# Reading an antibody interface on a nucleoside 2-deoxyribosyltransferase

The residue to watch on this target is Glu29. It is an acid on a helix, and it has greasy neighbors: Ala30 and Val32 on the same helix, then Leu33 in the loop that follows. A binder here has to satisfy a charged, polar residue and cover a nonpolar patch at the same time.

The target is a nucleoside 2-deoxyribosyltransferase from Desulfovibrio, and the sequence shown may be one domain of it. The binder is an antibody Fv made of two chains, VH and VL. Residues are numbered sequentially along each chain, not by an antibody scheme.

Target sequence: MLMFVGSHTRKLYICTSTRNLAAYRQIQEALVLSRFELQDWTRFLPKPGPDFDTRKNEDPHGAAFAYCSRALGSADMVVYIGPSGCDASAELGIAWAAGVPVWGVAGPDQRPGVMIKGCVTRWFPTVEALVDQLTRWRGW

Starting design: VH: EVQLEESGGGLVTPGGSLRLSCAASGYTFKDYSMSWVRQTPEKRLEWVAFIVPFTGQTSYPDTVKGRFTISRDDAKNTLYLQMSSLQSEDTAMYYCTRNYFVSFDYWGRGTTLTVSS VL: QAVVTQESALTTSPGETVTLTCRSSTGAITDKNYANWVQEKPDHLFTGLIGATNDRFAGVPVRFSGSLIGGKAALTITGAQTEDEAIYFCALFYDKLFVFGGGTKLTVL

Predicted complex (target, then binder):
């Protein structure tokens, strides 16, 4: 089993499609009081609304890539929620190359291919089960 | 439509105990964090308890820690606040709230707790 | 514990733009404080307006917007209406703890 060695606060990145934002928010909600700090890429998603002095939805698109690639490389854990598209698959490759463990939940009818399966360290049957194990995780 | 309905408020003497209940409907209760927030007679809002979904982890301000316990029954879509060692400064209107992450998006109508001799 | 400070009262007129502010005793408010805004109308009718600094909840009129300005959280009502007369509370998140401001009574004349 791959073990984390590090600080009191653990960095978490959720790798998923924007179609799975409900699951994303569910994980975010459940981990609010945990020792995991979510590196939240959804801050770069477009948001409707009136103009502000600081408008997050007008951040450069290159800024999102720079953020996500750095977050993946520095993460203590990546959570994969399927099904996903090309960008999430590329993100899994970055995490794997950086040696970051990946815990995953497959989509209801998803049959992950060999590349996704190769990047995922441990599969869980539900988001609930994965989150429960994260909050109990003591061996880092 | 999200609905939150508190109950169980009343008059209690100092040192007493009381449990508040909140019946939730109109959404998937088990997936959301929930809070209790009280409004004092001086009209100030004070957060008093927070519980996350799934793991049931909780947090409290120091003013109520050790005296108040938030809990949830996801099968009954019900949030609870068990209060003990009640003091006069606990007199307030108590609101059940749903959290959207760490924001307070839906509120009940409140239930009154009065702590008096 | 952190203290969250708001204007006690503000007066505006229908059609005017008004900005309510929220300040933290611990320093500049950042996006990690997840500033959120709650409206209280008579008879103890509380409604969430905005969370995470600038995320408007479903059903909230677009005239309400949130921002960070000069280290404060701000709620701006662009084109105030008479039904916006209410008390507005901000709340800040501090690593597992929530703190409400004292509330701003907005009068629309």
């Amino acid at each position: 089993m791959l073990m984390f060695v590090g600080s009191h606060t653990r960095k978490l990145y959720i790798c998923t499609s924007t179609r799975n934002l409900a699951a994303y928010r569910q994980i975010q909600e459940a981990l609010v009081l945990s020792r995991f700090e979510l590196q939240d890429w959804t801050r770069f998603l477009p948001k409707p609304g009136p103009d502000f002095d600081t408008r997050k939805n007008e951040d450069p698109h290159g800024a999102a890539f720079a953020y996500c690639s750095r977050a993946l490389g520095s993460a203590d854990m990546v959570v994969y929620i399927g099904p996903s598209g090309c960008d999430a698959s590329a993100e899994l490759g970055i995490a794997w190359a950086a040696g970051v463990p990946v815990w995953g939940v497959a989509g209801p009818d998803q049959r992950p291919g060999v590349m996704i399966k190769g990047c995922v360290t441990r599969w869980f049957p539900t988001v609930e089960a994965l989150v429960d194990q994260l909050t109990r995780w003591r061996g880092w | 439509e999200v609905q939150l309905e508190e109950s169980g408020g009343g008059l209690v003497t100092p040192g007493g105990s009381l449990r508040l209940s909140c019946a939730a409907s109109g959404y998937t209760f088990k997936d959301y964090s929930m809070s209790w927030v009280r409004q004092t007679p001086e009209k100030r809002l004070e957060w008093v308890a927070f519980i996350v979904p799934f793991t049931g982890q909780t947090s409290y301000p120091d003013t109520v820690k050790g005296r108040f316990t938030i809990s949830r029954d996801d099968a009954k879509n019900t949030l609870y606040l068990q209060m003990s060692s009640l003091q006069s400064e606990d007199t307030a209107m108590y609101y059940c709230t749903r959290n959207y992450f760490v924001s307070f998006d839906y509120w009940g109508r409140g239930t009154t707790l009065t702590v008096s001799s | 514990q952190a203290v969250v400070t708001q204007e006690s009262a503000l007066t505006t007129s229908p059609g005017e733009t008004v900005t309510l502010t929220c300040r933290s005793s611990t320093g500049a408010i950042t996006d990690k404080n997840y500033a959120n805004w709650v409206q209280e109308k008579p008879d103890h009718l509380f409604t969430g307006l905005i969370g995470a600094t600038n995320d408007r909840f479903a059903g909230v009129p677009v005239r309400f917007s949130g921002s960070l300005i000069g280290g404060k959280a701000a709620l701006t009502i662009t084109g105030a209406q008479t039904e916006d007369e209410a008390i507005y509370f901000c709340a800040l998140f501090y690593d597992k703890l929530f703190v409400f401001g004292g509330g701003t009574k907005l009068t629309v004349l």

In the starting model, VH does most of the work around Glu29. Ser33 hydrogen-bonds to it through both backbone and side chain, and the backbone of Phe101 does so too. Phe50, Val52, Pro53 and Phe54 cover the nonpolar patch and its edges. VL adds Phe93 against Val32, a hydrogen bond from the Lys96 side chain to the backbone of Leu33, and salt bridges from Lys32 to Glu37, Asp31 to Arg43 and Asp55 to Lys47.

Every structure and every effect described here is a model's output; no experiment has tested any of them. Each variant is compared with the template, meaning the best design so far.

## 1. S33H and F101H in VH

What happens when two VH residues, Ser33 in CDR-H1 and Phe101 in CDR-H3, both become histidine?

Prediction: computed binding goes down sharply, and the template stays as it is. In the template, Ser33 hydrogen-bonds to target Glu29, while Phe101 lies against Gln28 and Val32 and gives Glu29 a backbone hydrogen bond. The model finds no reliable placement for the variant, so its new contacts cannot be read. Histidine is larger than serine and more polar than phenylalanine, so either mutation could plausibly do harm. Made together, they cannot be assigned separate shares.

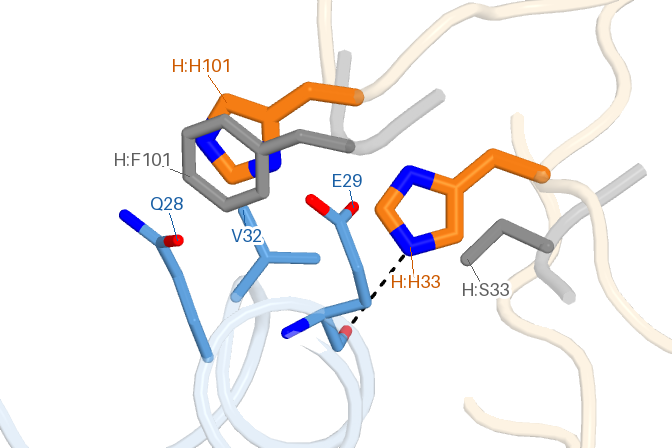
Close-up of S33H and F101H in VH, with the old side chains gray, the new ones orange, and target residues Gln28, Glu29 and Val32 blue. Here and below, any dashes link polar atoms that lie close in one sampled model; some don't hold up in repeat predictions, and the text doesn't count them.

## 2. F50V in VH

Phe50 sits in CDR-H2. What does trading its aromatic ring for the small side chain of valine do?

Prediction: the effect is close to neutral, and the template is kept. Phe50 rests on target Val32 and Leu33; Val50 keeps only a slight touch on Leu33. Other contacts shift as well. Phe101 leaves Val32 and meets Arg25, the backbone of Val102 hydrogen-bonds to Glu29, and Asn54 of VL settles on Lys47. A fair inference is that these gains offset what the smaller side chain gives up.

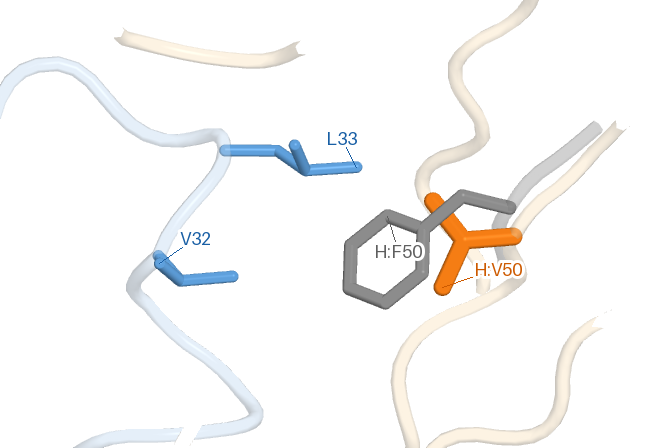
Close-up of F50V in VH, with target residues Val32 and Leu33.

## 3. T58I and S59G in VH

Thr58 and Ser59 are neighbors near the end of CDR-H2. What if the first becomes isoleucine and the second glycine?

Prediction: this pair is predicted to diminish binding greatly, so the template does not change. Before the mutations, Ser59 lies against target Leu33 and Thr58 only grazes it. Afterwards the model offers no dependable pose. Glycine has no side chain to set against Leu33, which may be part of the problem, but the variant cannot show which mutation matters more.

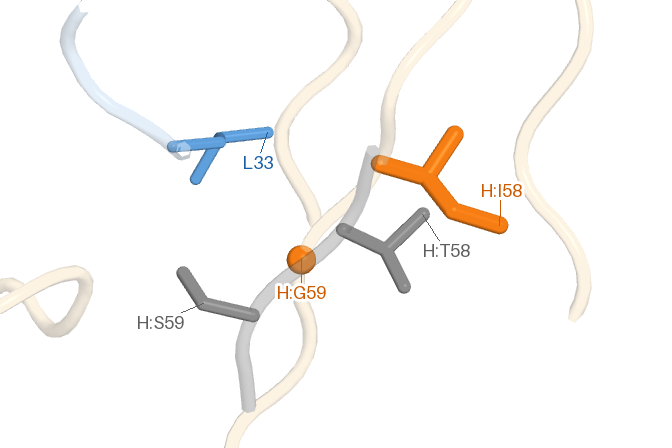
Close-up of T58I and S59G in VH, with target residue Leu33.

## 4. F93L in VL

Phe93 belongs to CDR-L3. Can leucine, also nonpolar, stand in for it?

Prediction: predicted affinity decreases by a wide margin, and the template remains. Phe93 covers target Val32, and with leucine the model no longer places the complex with confidence. Since both side chains are nonpolar, greasiness alone does not seem to be enough. The inference is that the larger, aromatic side chain matters here.

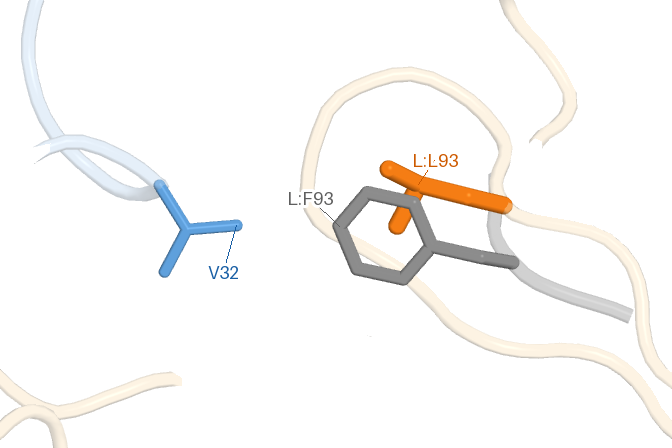
Close-up of F93L in VL, with target residue Val32.

## 5. S33N in VH

Asparagine is polar, like serine, but bulkier. How does it fare at position 33 in CDR-H1?

Prediction: computed binding drops heavily, leaving the template in place. Ser33 gives target Glu29 hydrogen bonds from its backbone and its side chain; with Asn33 there is no trustworthy pose in which to look for replacements. Asparagine can hydrogen-bond too, so polarity alone does not appear to satisfy this position. Its extra size is the likelier difficulty.

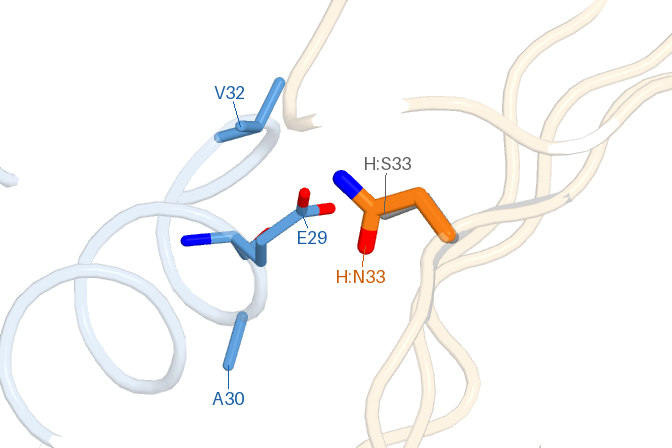
Close-up of S33N in VH, the variant laid onto the earlier design's pose, with target residues Glu29, Ala30 and Val32.

## 6. S33T in VH

Threonine keeps serine's hydroxyl and adds one methyl group. Is that a safe swap at position 33?

Prediction: the predicted effect is strongly negative, and the template carries on unchanged. The hydroxyl that could serve target Glu29 is still present, yet the model cannot settle on a pose. Because the main difference is a little added bulk, the result suggests that space beside Glu29 is tight.

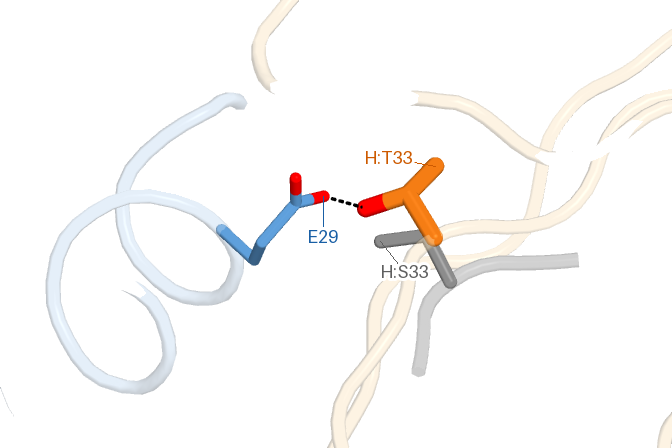
Close-up of S33T in VH, with target residue Glu29.

## 7. V52T in VH

Val52 lies in CDR-H2. What does threonine, similar in size but more polar, do in its place?

Prediction: this mutation is predicted to weaken binding, a plain loss though not a drastic one, and the template is retained. Val52 rests on target Ala30 and Leu33. Thr52 keeps Leu33 but lets go of Ala30, and nearby Phe54 loses its contact with Ala30 as well. The likely reason is polarity: a hydroxyl suits this nonpolar patch less well than a methyl group.

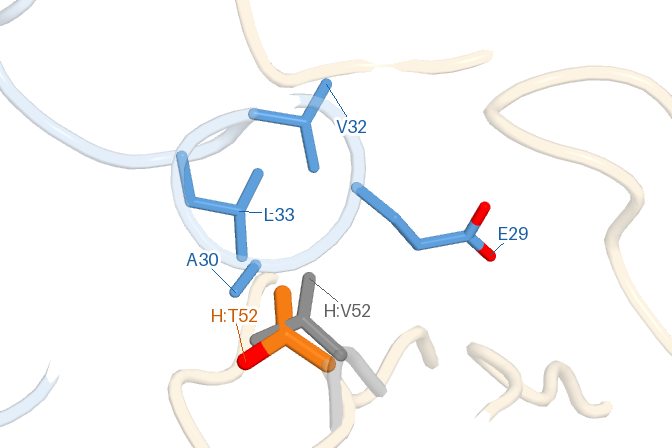
Close-up of V52T in VH, with target residues Glu29, Ala30, Val32 and Leu33.

## 8. S59V in VH

Ser59 of CDR-H2 faces a leucine on the target. Does a greasier side chain, valine, improve the match?

Prediction: computed binding goes down by a large amount, and the template holds. Ser59 lies against target Leu33, and so does Val59. The listed contact survives, so the contacts do not explain the loss. The variant is a useful caution: matching nonpolar with nonpolar is no guarantee of a better prediction.

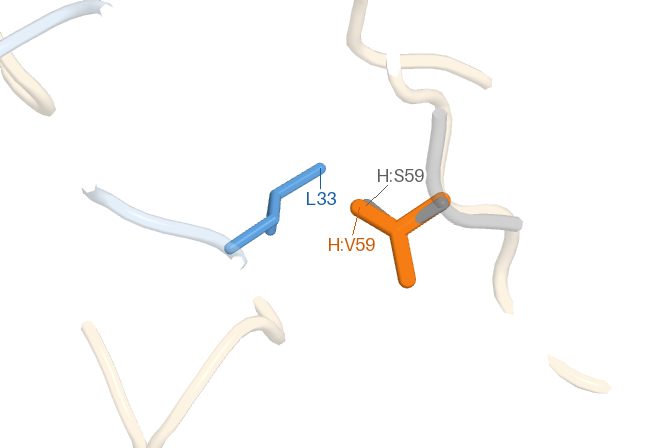
Close-up of S59V in VH, with target residue Leu33.

## 9. Y100P in VH

Tyr100 sits in CDR-H3, just before Phe101. What if it becomes proline?

Prediction: predicted affinity falls steeply, so the template is not replaced. Tyr100 makes only slight contact with target Arg25 and Glu29, too little to account for so large a drop, and the variant has no confident placement to examine. Proline is unusually rigid, so a disturbed loop is possible, but the model's contacts cannot confirm it.

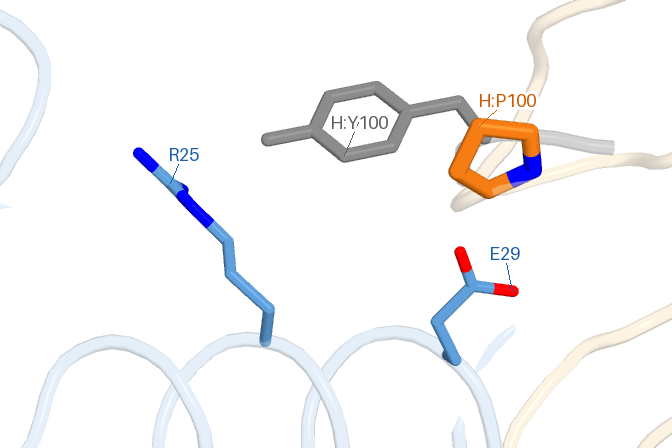
Close-up of Y100P in VH, the variant laid onto the earlier design's pose, with target residues Arg25 and Glu29.

## 10. S33K in VH

Lysine carries a positive charge, and target Glu29 a negative one. Does placing lysine at position 33 of CDR-H1 exploit that?

Prediction: the variant is predicted to bind far less well, and the template stands. Ser33's hydrogen bonds to Glu29 have no readable successor, because the pose is not reliable. Opposite charge does not rescue the position. Lysine is much larger than serine, which again points to limited room.

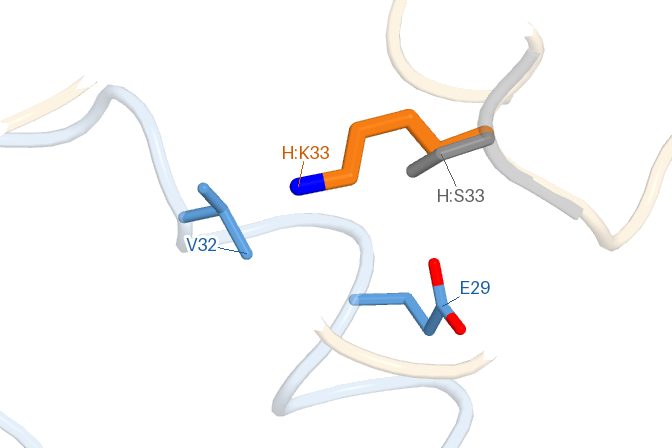
Close-up of S33K in VH, the variant laid onto the earlier design's pose, with target residues Glu29 and Val32.

## 11. V102M in VH and D95Q in VL

One mutation lengthens a nonpolar side chain in CDR-H3; the other removes a charge from CDR-L3. What do they do together?

Prediction: computed binding goes up clearly, and this variant becomes the new template. Val102 rests on target Val32. Met102 keeps that contact, adds Glu29, and gives Glu29 a backbone hydrogen bond. Position 95 of VL has no steady target contact before or after. Elsewhere in VH, Ser33 now lies against Glu29, Thr55 reaches Val131 and Phe101 meets Arg25, while Pro53 loses Glu29 and Phe101 loses Val32. Methionine's greater length fits the wider contact at 102, but the gain belongs to the pair, since neither mutation is tested alone.

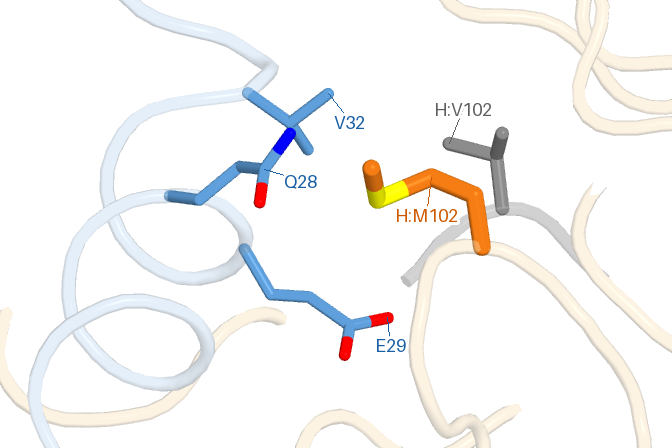
Close-up of V102M in VH, with target residues Gln28, Glu29 and Val32.

## 12. F101L in VH

Phe101 in CDR-H3 now becomes leucine, which is smaller and not aromatic. Is the ring needed?

Prediction: the mutation is predicted to boost binding, and the variant takes over as the template. Phe101 touches target Arg25 and Gln28; Leu101 keeps Arg25, gives up Gln28 and retains the backbone hydrogen bond to Glu29. In VL, Asn54 gains Lys47 and Asp55 forms a salt bridge with Arg25. In VH, Asp31 loses a hydrogen bond to Gln26, and Thr55 loses Val131. The new VL contacts may help, but with gains and losses mixed, the cause stays uncertain.

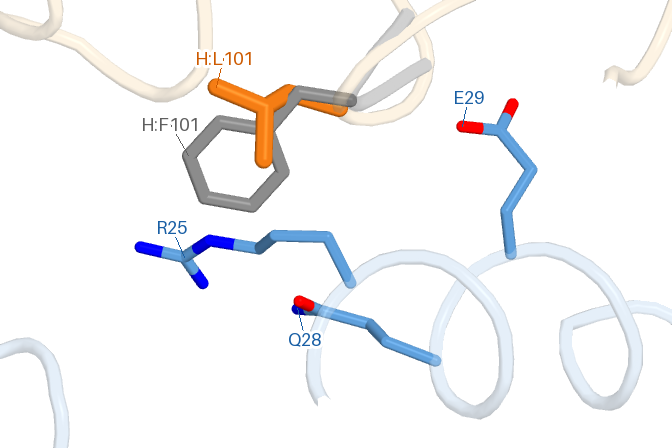
Close-up of F101L in VH, with target residues Arg25, Gln28 and Glu29.

## 13. P53L in VH

Pro53 is in CDR-H2. What does a longer nonpolar side chain, leucine, bring?

Prediction: predicted affinity increases plainly, and the variant becomes the template. Pro53 meets only target Ala30, whereas Leu53 covers Gln26, Glu29 and Ala30. Thr55 regains Val131 and Leu101 regains Gln28. In exchange, Val52 and Phe54 leave Ala30, and Tyr100 leaves Arg25. The simplest inference is that leucine's larger nonpolar surface covers more of the helix.

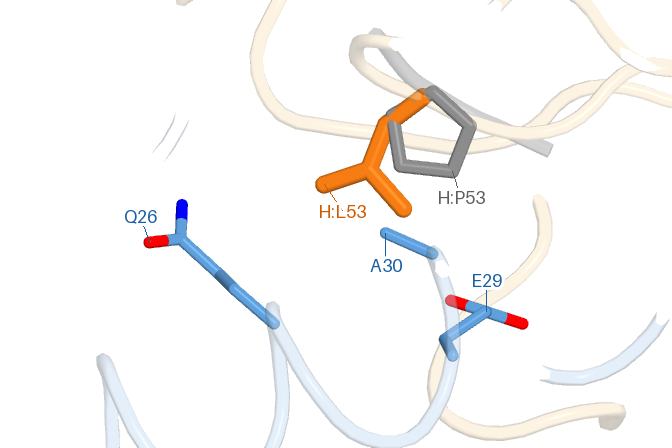
Close-up of P53L in VH, with target residues Gln26, Glu29 and Ala30.

## 14. D31A and Y100H in VH

Asp31 in CDR-H1 loses its charge to alanine, while Tyr100 in CDR-H3 becomes histidine. Does either residue's chemistry show?

Prediction: computed binding is essentially unchanged, and the template is kept. Residue 31 grazes target Gln26 both before and after. Tyr100 lightly touches Arg25 and Glu29, and His100 only Glu29. Such slight contacts fit a flat result, though opposing effects from the two mutations cannot be excluded.

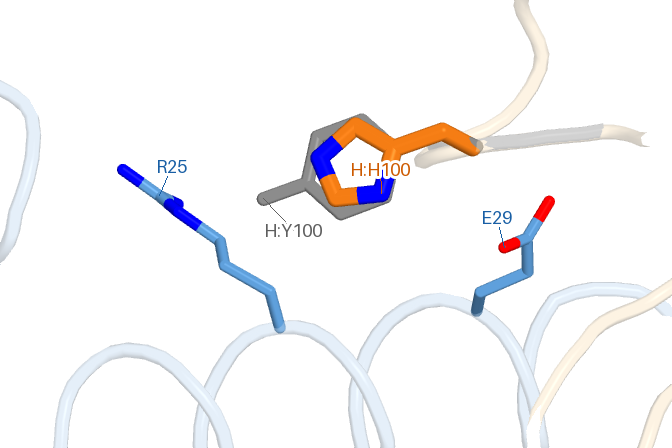
Close-up of Y100H in VH, with target residues Arg25 and Glu29.

## The best design and what this target wants

The best design is the template that comes out of P53L. It carries V102M, F101L and P53L in VH and D95Q in VL, and its predicted binding is far stronger than the starting design's.

Final design: VH: EVQLEESGGGLVTPGGSLRLSCAASGYTFKDYSMSWVRQTPEKRLEWVAFIVLFTGQTSYPDTVKGRFTISRDDAKNTLYLQMSSLQSEDTAMYYCTRNYLMSFDYWGRGTTLTVSS VL: QAVVTQESALTTSPGETVTLTCRSSTGAITDKNYANWVQEKPDHLFTGLIGATNDRFAGVPVRFSGSLIGGKAALTITGAQTEDEAIYFCALFYQKLFVFGGGTKLTVL

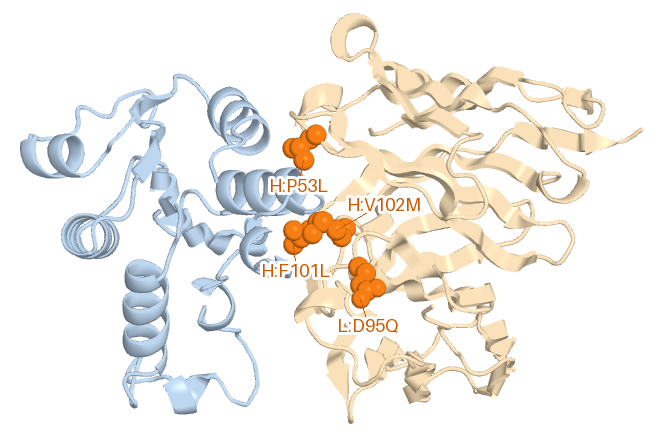
The whole final complex, with the target pale blue, the binder pale orange, and the side chains that differ from the start shown as orange spheres.

The predictions favor a small serine at VH 33, beside target Glu29. Histidine, asparagine, threonine and lysine all fare much worse there, although histidine is tested only alongside F101H. Neither polarity nor positive charge makes up for added size.

Around that point, the predictions favor nonpolar side chains of the right length. Leucine at VH 53 spreads over Gln26, Glu29 and Ala30, and valine at VH 52 is preferred to threonine. Leucine at VH 101 does better than phenylalanine, while the backbone there still hydrogen-bonds to Glu29. Methionine at VH 102 reaches Glu29 and Val32, though its benefit is not separated from that of D95Q. VH 50 looks more forgiving, since valine performs about as well as phenylalanine.

In VL, phenylalanine at 93 is worth keeping against Val32. Lys32 pairs with Glu37, and Lys96 hydrogen-bonds to the backbone of Leu33; neither lysine is varied here, so their importance is inferred from contacts alone. The same holds for VH Lys30, which forms a salt bridge with Glu128 in the final model.

What to avoid, on these predictions, is bulk at VH 33, proline at VH 100, leucine at VL 93, and valine at VH 59, where serine is best left alone even though the contacts do not say why.